Client: The target is a helix-turn-helix domain-containing protein from Nitrospirota.

Target sequence: MSTLPLSLRQKDGVVERHQLEGNDPSDRYFSRAILVSRVAQGYLAKLTYEALAVEGQTYPTIAATVSSAVDKLRELGFRRMRTRPNFKGRRYLAEKETWIEYLDP

Starting nanobody: QLQLVESGGGLVQAGGSMRLSCAASGSSSFYIDGWHRQAPGKQRELVAAIKGGSTYYDDSVKGRFTISRDNTKNTVYLQMNSLKVEDTAVYYCARLVFRRRGPSLYWGQGTQVTVSS

Predicted starting complex, target first:
Amino acid sequence: MSTLPLSLRQKDGVVERHQLEGNDPSDRYFSRAILVSRVAQGYLAKLTYEALAVEGQTYPTIAATVSSAVDKLRELGFRRMRTRPNFKGRRYLAEKETWIEYLDP
Amino acid sequence: QLQLVESGGGLVQAGGSMRLSCAASGSSSFYIDGWHRQAPGKQRELVAAIKGGSTYYDDSVKGRFTISRDNTKNTVYLQMNSLKVEDTAVYYCARLVFRRRGPSLYWGQGTQVTVSS
Repeated sequence: MSTLPLSLRQKDGVVERHQLEGNDPSDRYFSRAILVSRVAQGYLAKLTYEALAVEGQTYPTIAATVSSAVDKLRELGFRRMRTRPNFKGRRYLAEKETWIEYLDP
Repeated sequence: QLQLVESGGGLVQAGGSMRLSCAASGSSSFYIDGWHRQAPGKQRELVAAIKGGSTYYDDSVKGRFTISRDNTKNTVYLQMNSLKVEDTAVYYCARLVFRRRGPSLYWGQGTQVTVSS
């Protein structure tokens, strides 16, 4: 679903949504949203896979906090991950953004 | 069916330590064990997770809490040091089991941790 959910458009602090794709530890394909929020010291990326709620570290840049959240999943056995932004605020970016691919260990 | 039973909670003074245990009854092939907590009026949040030798910690507990696992006892632990009043919550262990048909999530009953100043 490419449309920004109402909760994302109305939540304080959420500024971007990124698409995350990859394989879970059983090698099953998954696709999830990473929600990026503005916080006091920069940006914070959050994602949920079932009840596994993962936060990146706070960084001054969106790319860094997104990468840090992906790194935490990689440590937990998630593989072949890639991300791209698909919303900035209310603006849908379409599927034109370049994927960032994250190396497996 | 898989059951998870927490133990070890209670009352502790700020700066103190406490160890939580979560015993699992049943076997799983591919899974991630974790500890979550829920303070009054807040949503349940992931505190720490472990898969094999790899660990994850929420930034608020990093350096103070350690998750570990004893495979011979099918038990996961959370060692909590340098406890703060803000750590007061009900702590739940959880196991996320990965299956080809999709993941399944199992919760324990919860154990109260109260940190007094």

Consultant: Every structure and binding outcome here is a prediction, untested by experiment.

Client: Numbering sequentially along each chain, what does P103A in the binder's CDR3 do?

Consultant: This mutant is predicted to bind far worse than the start. The proline rests against target Y49 and E50, and with alanine no reliable binding mode emerges. The ring may supply both a snug surface and a stiffer loop.

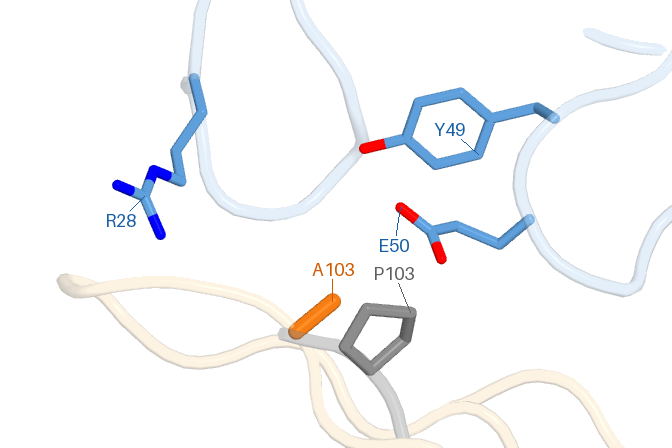
P103A beside target R28, Y49 and E50, with the old side chain gray, the new one orange and target residues blue. The close-ups each come from a single predicted structure, whose polar contacts are dashed; only those that persist from model to model count as bonds in the text.

Client: What about a larger side chain there, P103L?

Consultant: It too is predicted to bind far worse. Leucine offers more hydrophobic surface for target Y49 and E50, yet the complex is uncertain, suggesting that greasiness cannot replace proline's shape.

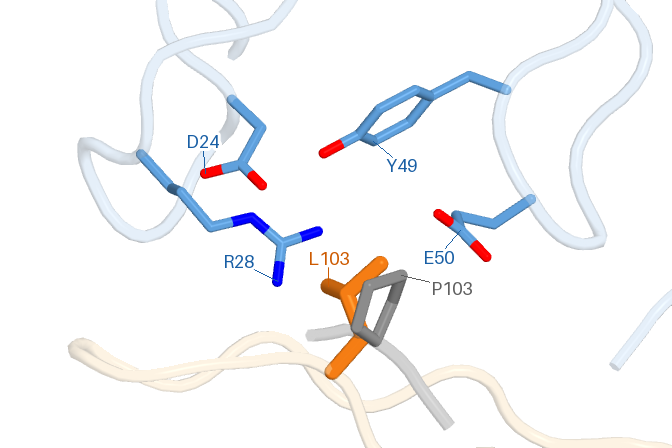
P103L with target D24, R28, Y49 and E50.

Client: How does F98H, also in CDR3, fare?

Consultant: Predicted binding is much worse. Binder F98 lies against target D24, P25, S26, Y49 and F78, while the histidine mutant cannot be placed with confidence. A smaller, more polar ring probably suits the target's proline and aromatics poorly.

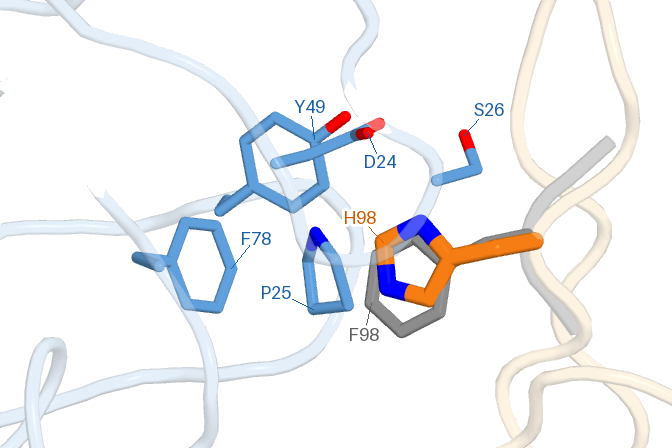
F98H overlaid on the earlier pose, among target D24, P25, S26, Y49 and F78.

Client: And next door, R99T?

Consultant: That mutant is predicted to bind worse. The arginine only grazes target S26 and R28, so its contacts do not explain why threonine leaves the binding mode in doubt.

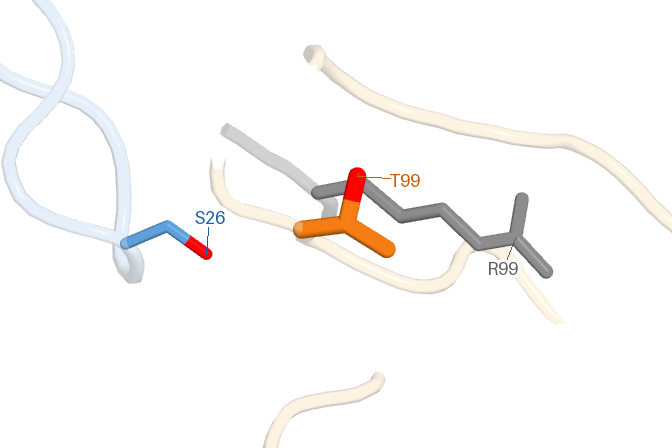
R99T near target S26.

Client: What happens with K51R+F98E?

Consultant: The pair is predicted to bind far worse, with no dependable placement. K51, in the binder's CDR2, lies against target P25 and L76, and arginine keeps its charge but adds bulk. F98E trades an aromatic ring for an acid near target D24, which could repel it. Neither change can be blamed alone.

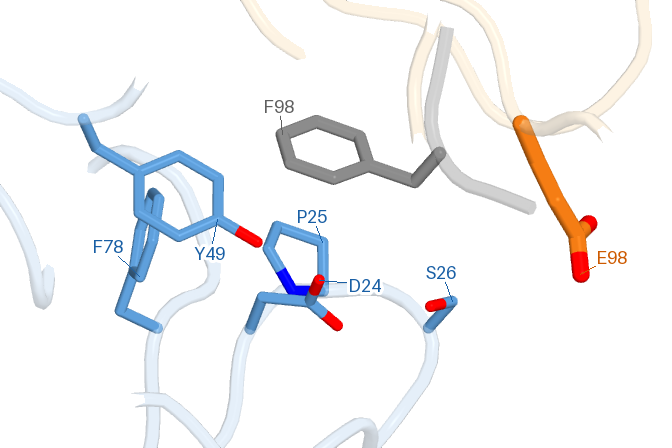
F98E overlaid on the earlier pose, with target D24, P25, S26, Y49 and F78.

Client: What does L105T in CDR3 do?

Consultant: It is predicted to bind far better and replaces the start as the incumbent. Threonine touches target A51 just as leucine does, and binder F30 gains a contact with target S26. A shorter, more polar side chain may settle more easily here, though the contacts hardly account for so large a gain.

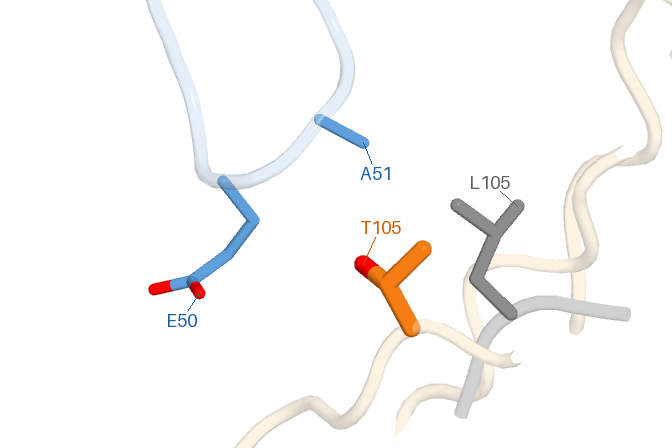
L105T beside target E50 and A51.

Client: On that background, how about Y56N+T105D?

Consultant: This mutant is predicted to bind much worse, and its position on the target is unclear. In the incumbent, CDR2's Y56 leans on target V54 and K72 and hydrogen-bonds to the backbone of E55. Asparagine probably lacks that reach, while aspartate at binder position 105 brings a charge against target A51. Either could be responsible.

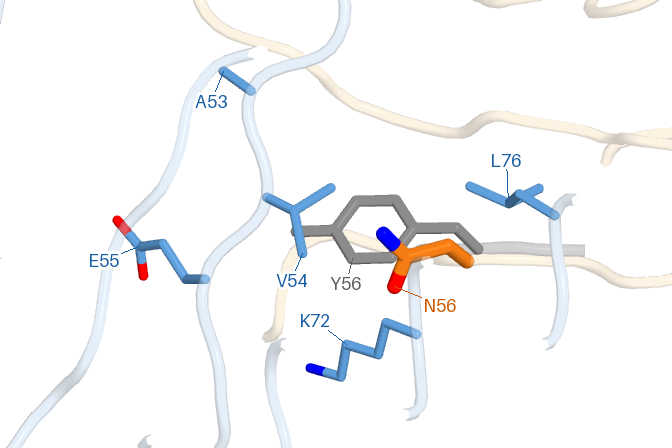
Y56N overlaid on the earlier pose, with target V54, E55 and K72.

Client: And F30T+P103S?

Consultant: Together they are predicted to bind better, so both join L105T in the incumbent. In CDR1, threonine meets target P25, whereas phenylalanine meets S26. In CDR3, serine exchanges proline's packing against target Y49 and E50 for a hydrogen bond to E50. This comparison alone cannot divide the credit.

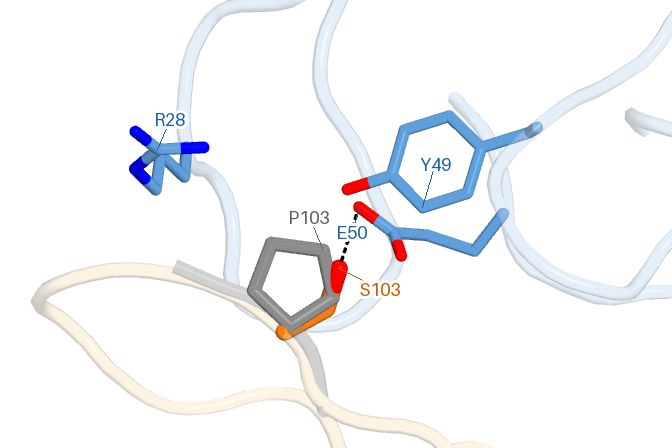
P103S with target R28, Y49 and E50.

Client: How does R99L compare?

Consultant: It is predicted to bind worse than the incumbent. Leucine still brushes target R28 but no longer S26, and binder framework residue L46 loses contact with target A53. Since threonine also does poorly here, arginine may help indirectly, through its charge or the loop's conformation.

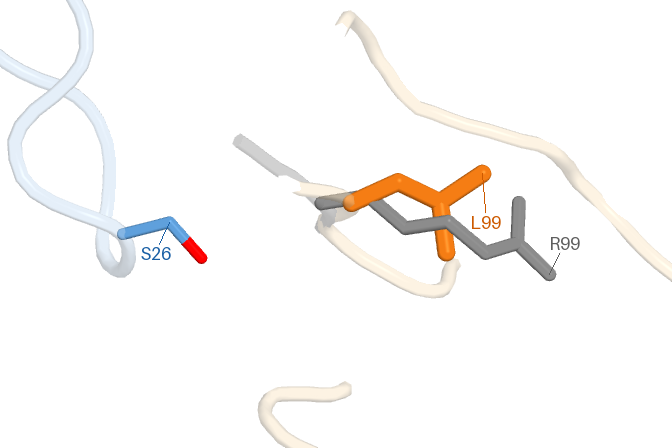
R99L near target S26.

Client: What about L96R in CDR3?

Consultant: Binding is predicted to be far worse. Leucine nestles against target Y49 and E50, and arginine yields no trustworthy complex. Although E50 could offer a salt bridge, a long, charged side chain probably fits badly into leucine's space.

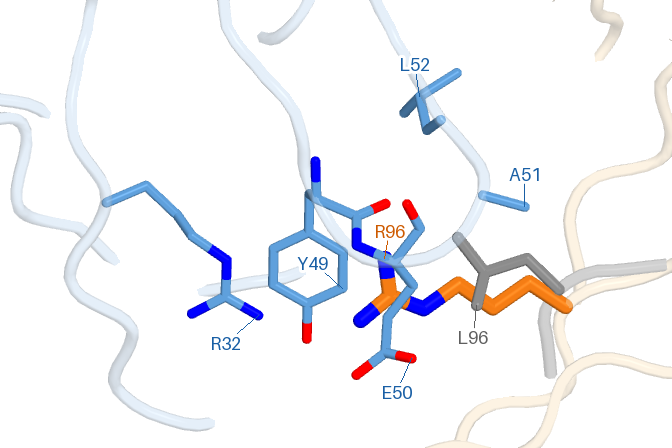
L96R overlaid on the earlier pose, among target R32, Y49, E50, A51 and L52.

Client: And I32W in CDR1?

Consultant: That change is also predicted to make binding far worse. Isoleucine makes only glancing contact with target L52, L76 and F78, and the tryptophan mutant has no convincing placement. Any gap beside this hydrophobic patch is probably too small for its double ring.

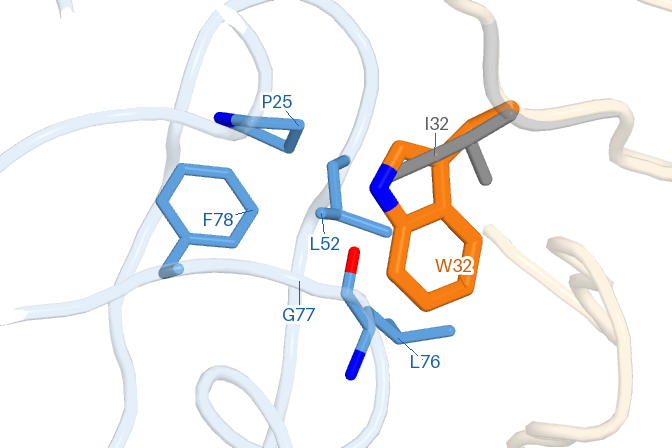
I32W overlaid on the earlier pose, with target L52, L76 and F78.

Client: What does returning to proline with S103P do?

Consultant: This mutant is predicted to bind better and becomes the incumbent. The hydrogen bond to target E50 gives way to renewed packing against Y49 and E50, so proline's fit or rigidity seems worth more. The binder now differs from the L105T mutant only by F30T, which identifies that change as the helpful half of F30T+P103S.

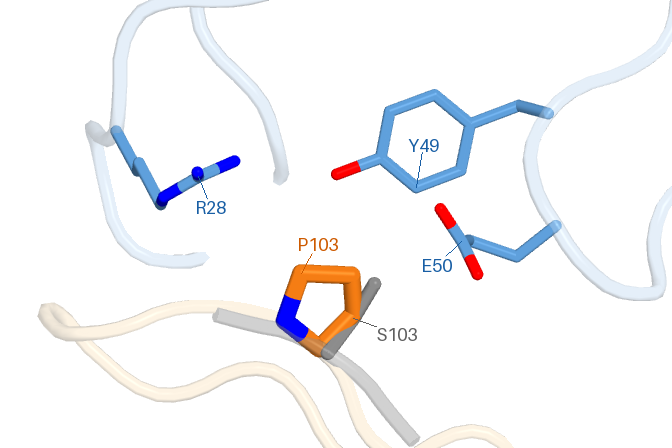
S103P beside target R28, Y49 and E50.

Client: How does K51F fare in CDR2?

Consultant: It is predicted to bind far worse. Phenylalanine keeps lysine's contacts with target P25 and L76 and adds G77, but binder Y56 loses its hydrogen bond to the backbone of target E55. The ring may nudge CDR2 out of position.

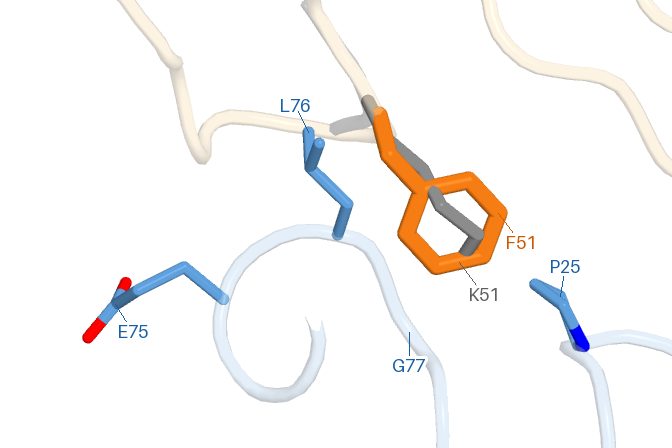
K51F with target P25, E75, L76 and G77.

Client: And K51L?

Consultant: Again, predicted binding is much worse. Leucine touches the same target residues as lysine, P25 and L76, so the contacts leave this unexplained. Lysine's slender chain or charged tip may matter.

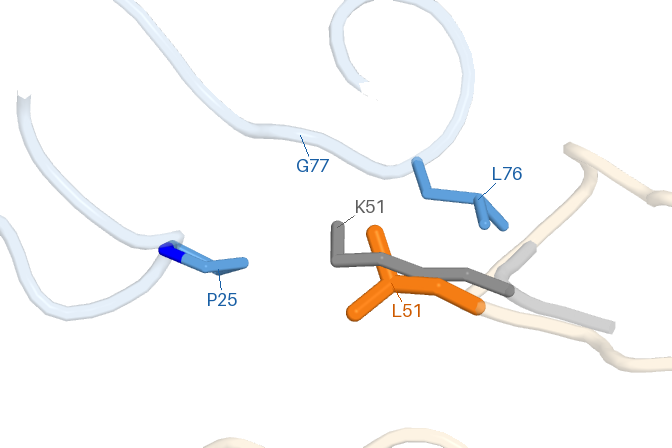
K51L with target P25, L76 and G77.

Client: What about F98I+R99G?

Consultant: The double mutant is predicted to bind worse. Isoleucine stays against target D24 and P25 and gains a backbone hydrogen bond to S26, but loses Y49 and F78. Glycine, like arginine, only skims target S26 and R28, and it may loosen the loop.

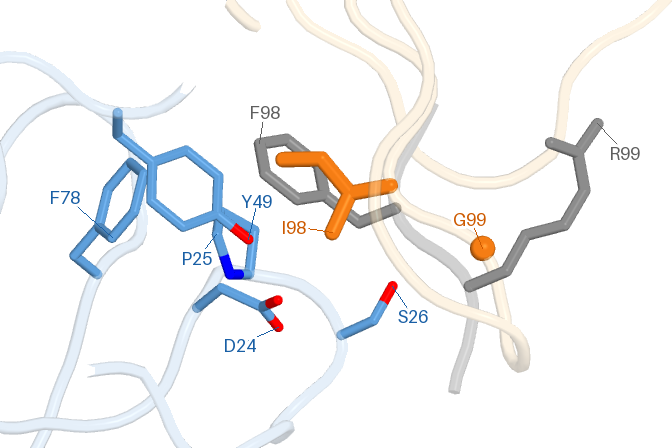
F98I+R99G among target D24, P25, S26, Y49 and F78.

Client: And F98I by itself?

Consultant: It is likewise predicted to bind worse, so the decline does not require R99G. Isoleucine contacts target D24, P25 and S26, with the same backbone hydrogen bond, but again misses Y49 and F78. Reaching those aromatics appears to matter more than the added bond.

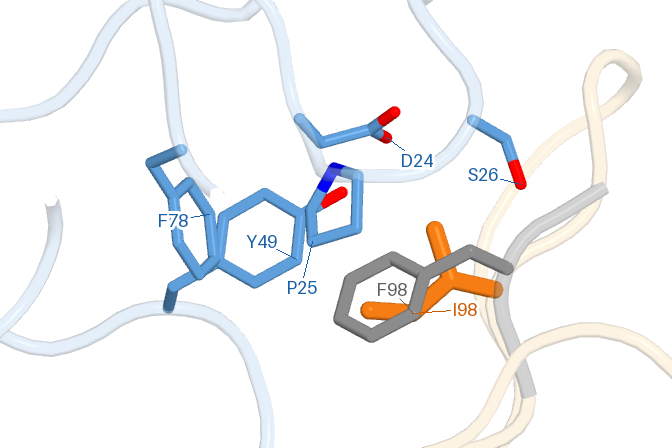
F98I among target D24, P25, S26, Y49 and F78.

Client: Which design comes out best overall?

Consultant: The incumbent, carrying F30T+L105T, which is predicted to bind far better than the start and has a confidently modelled interface.

Its sequence: QLQLVESGGGLVQAGGSMRLSCAASGSSSTYIDGWHRQAPGKQRELVAAIKGGSTYYDDSVKGRFTISRDNTKNTVYLQMNSLKVEDTAVYYCARLVFRRRGPSTYWGQGTQVTVSS

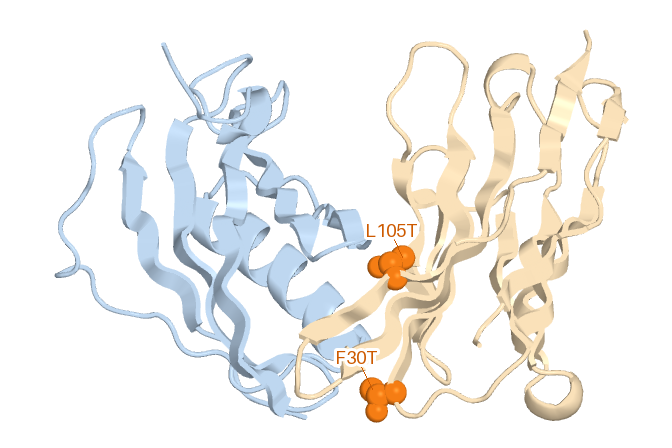
The whole complex, with the target pale blue, the binder pale orange and the F30T+L105T side chains as orange spheres.

Client: So what does this target want from a binder?

Consultant: The predictions favor closely fitted, nonpolar packing from CDR3: phenylalanine at 98 reaching target P25, Y49 and F78, with leucine at 96 and proline at 103 against target Y49 and E50. They prefer compact threonines to the larger hydrophobic residues at binder positions 30 and 105, beside target P25 and A51 respectively. They also favor keeping binder R99, despite its faint contacts.

In CDR2, they favor lysine at 51 against target P25 and L76. Binder Y56 and S54 hydrogen-bond to the target backbone at E55 and E75, while framework H36, L46 and W107 cover target A51 to A53, although no mutant isolates their contributions.

The changes to avoid, by these predictions, are great bulk at binder position 32, hydrophobic replacements at 51, arginine at 96, and loss of the ring at 98 or 103, even in exchange for a hydrogen bond.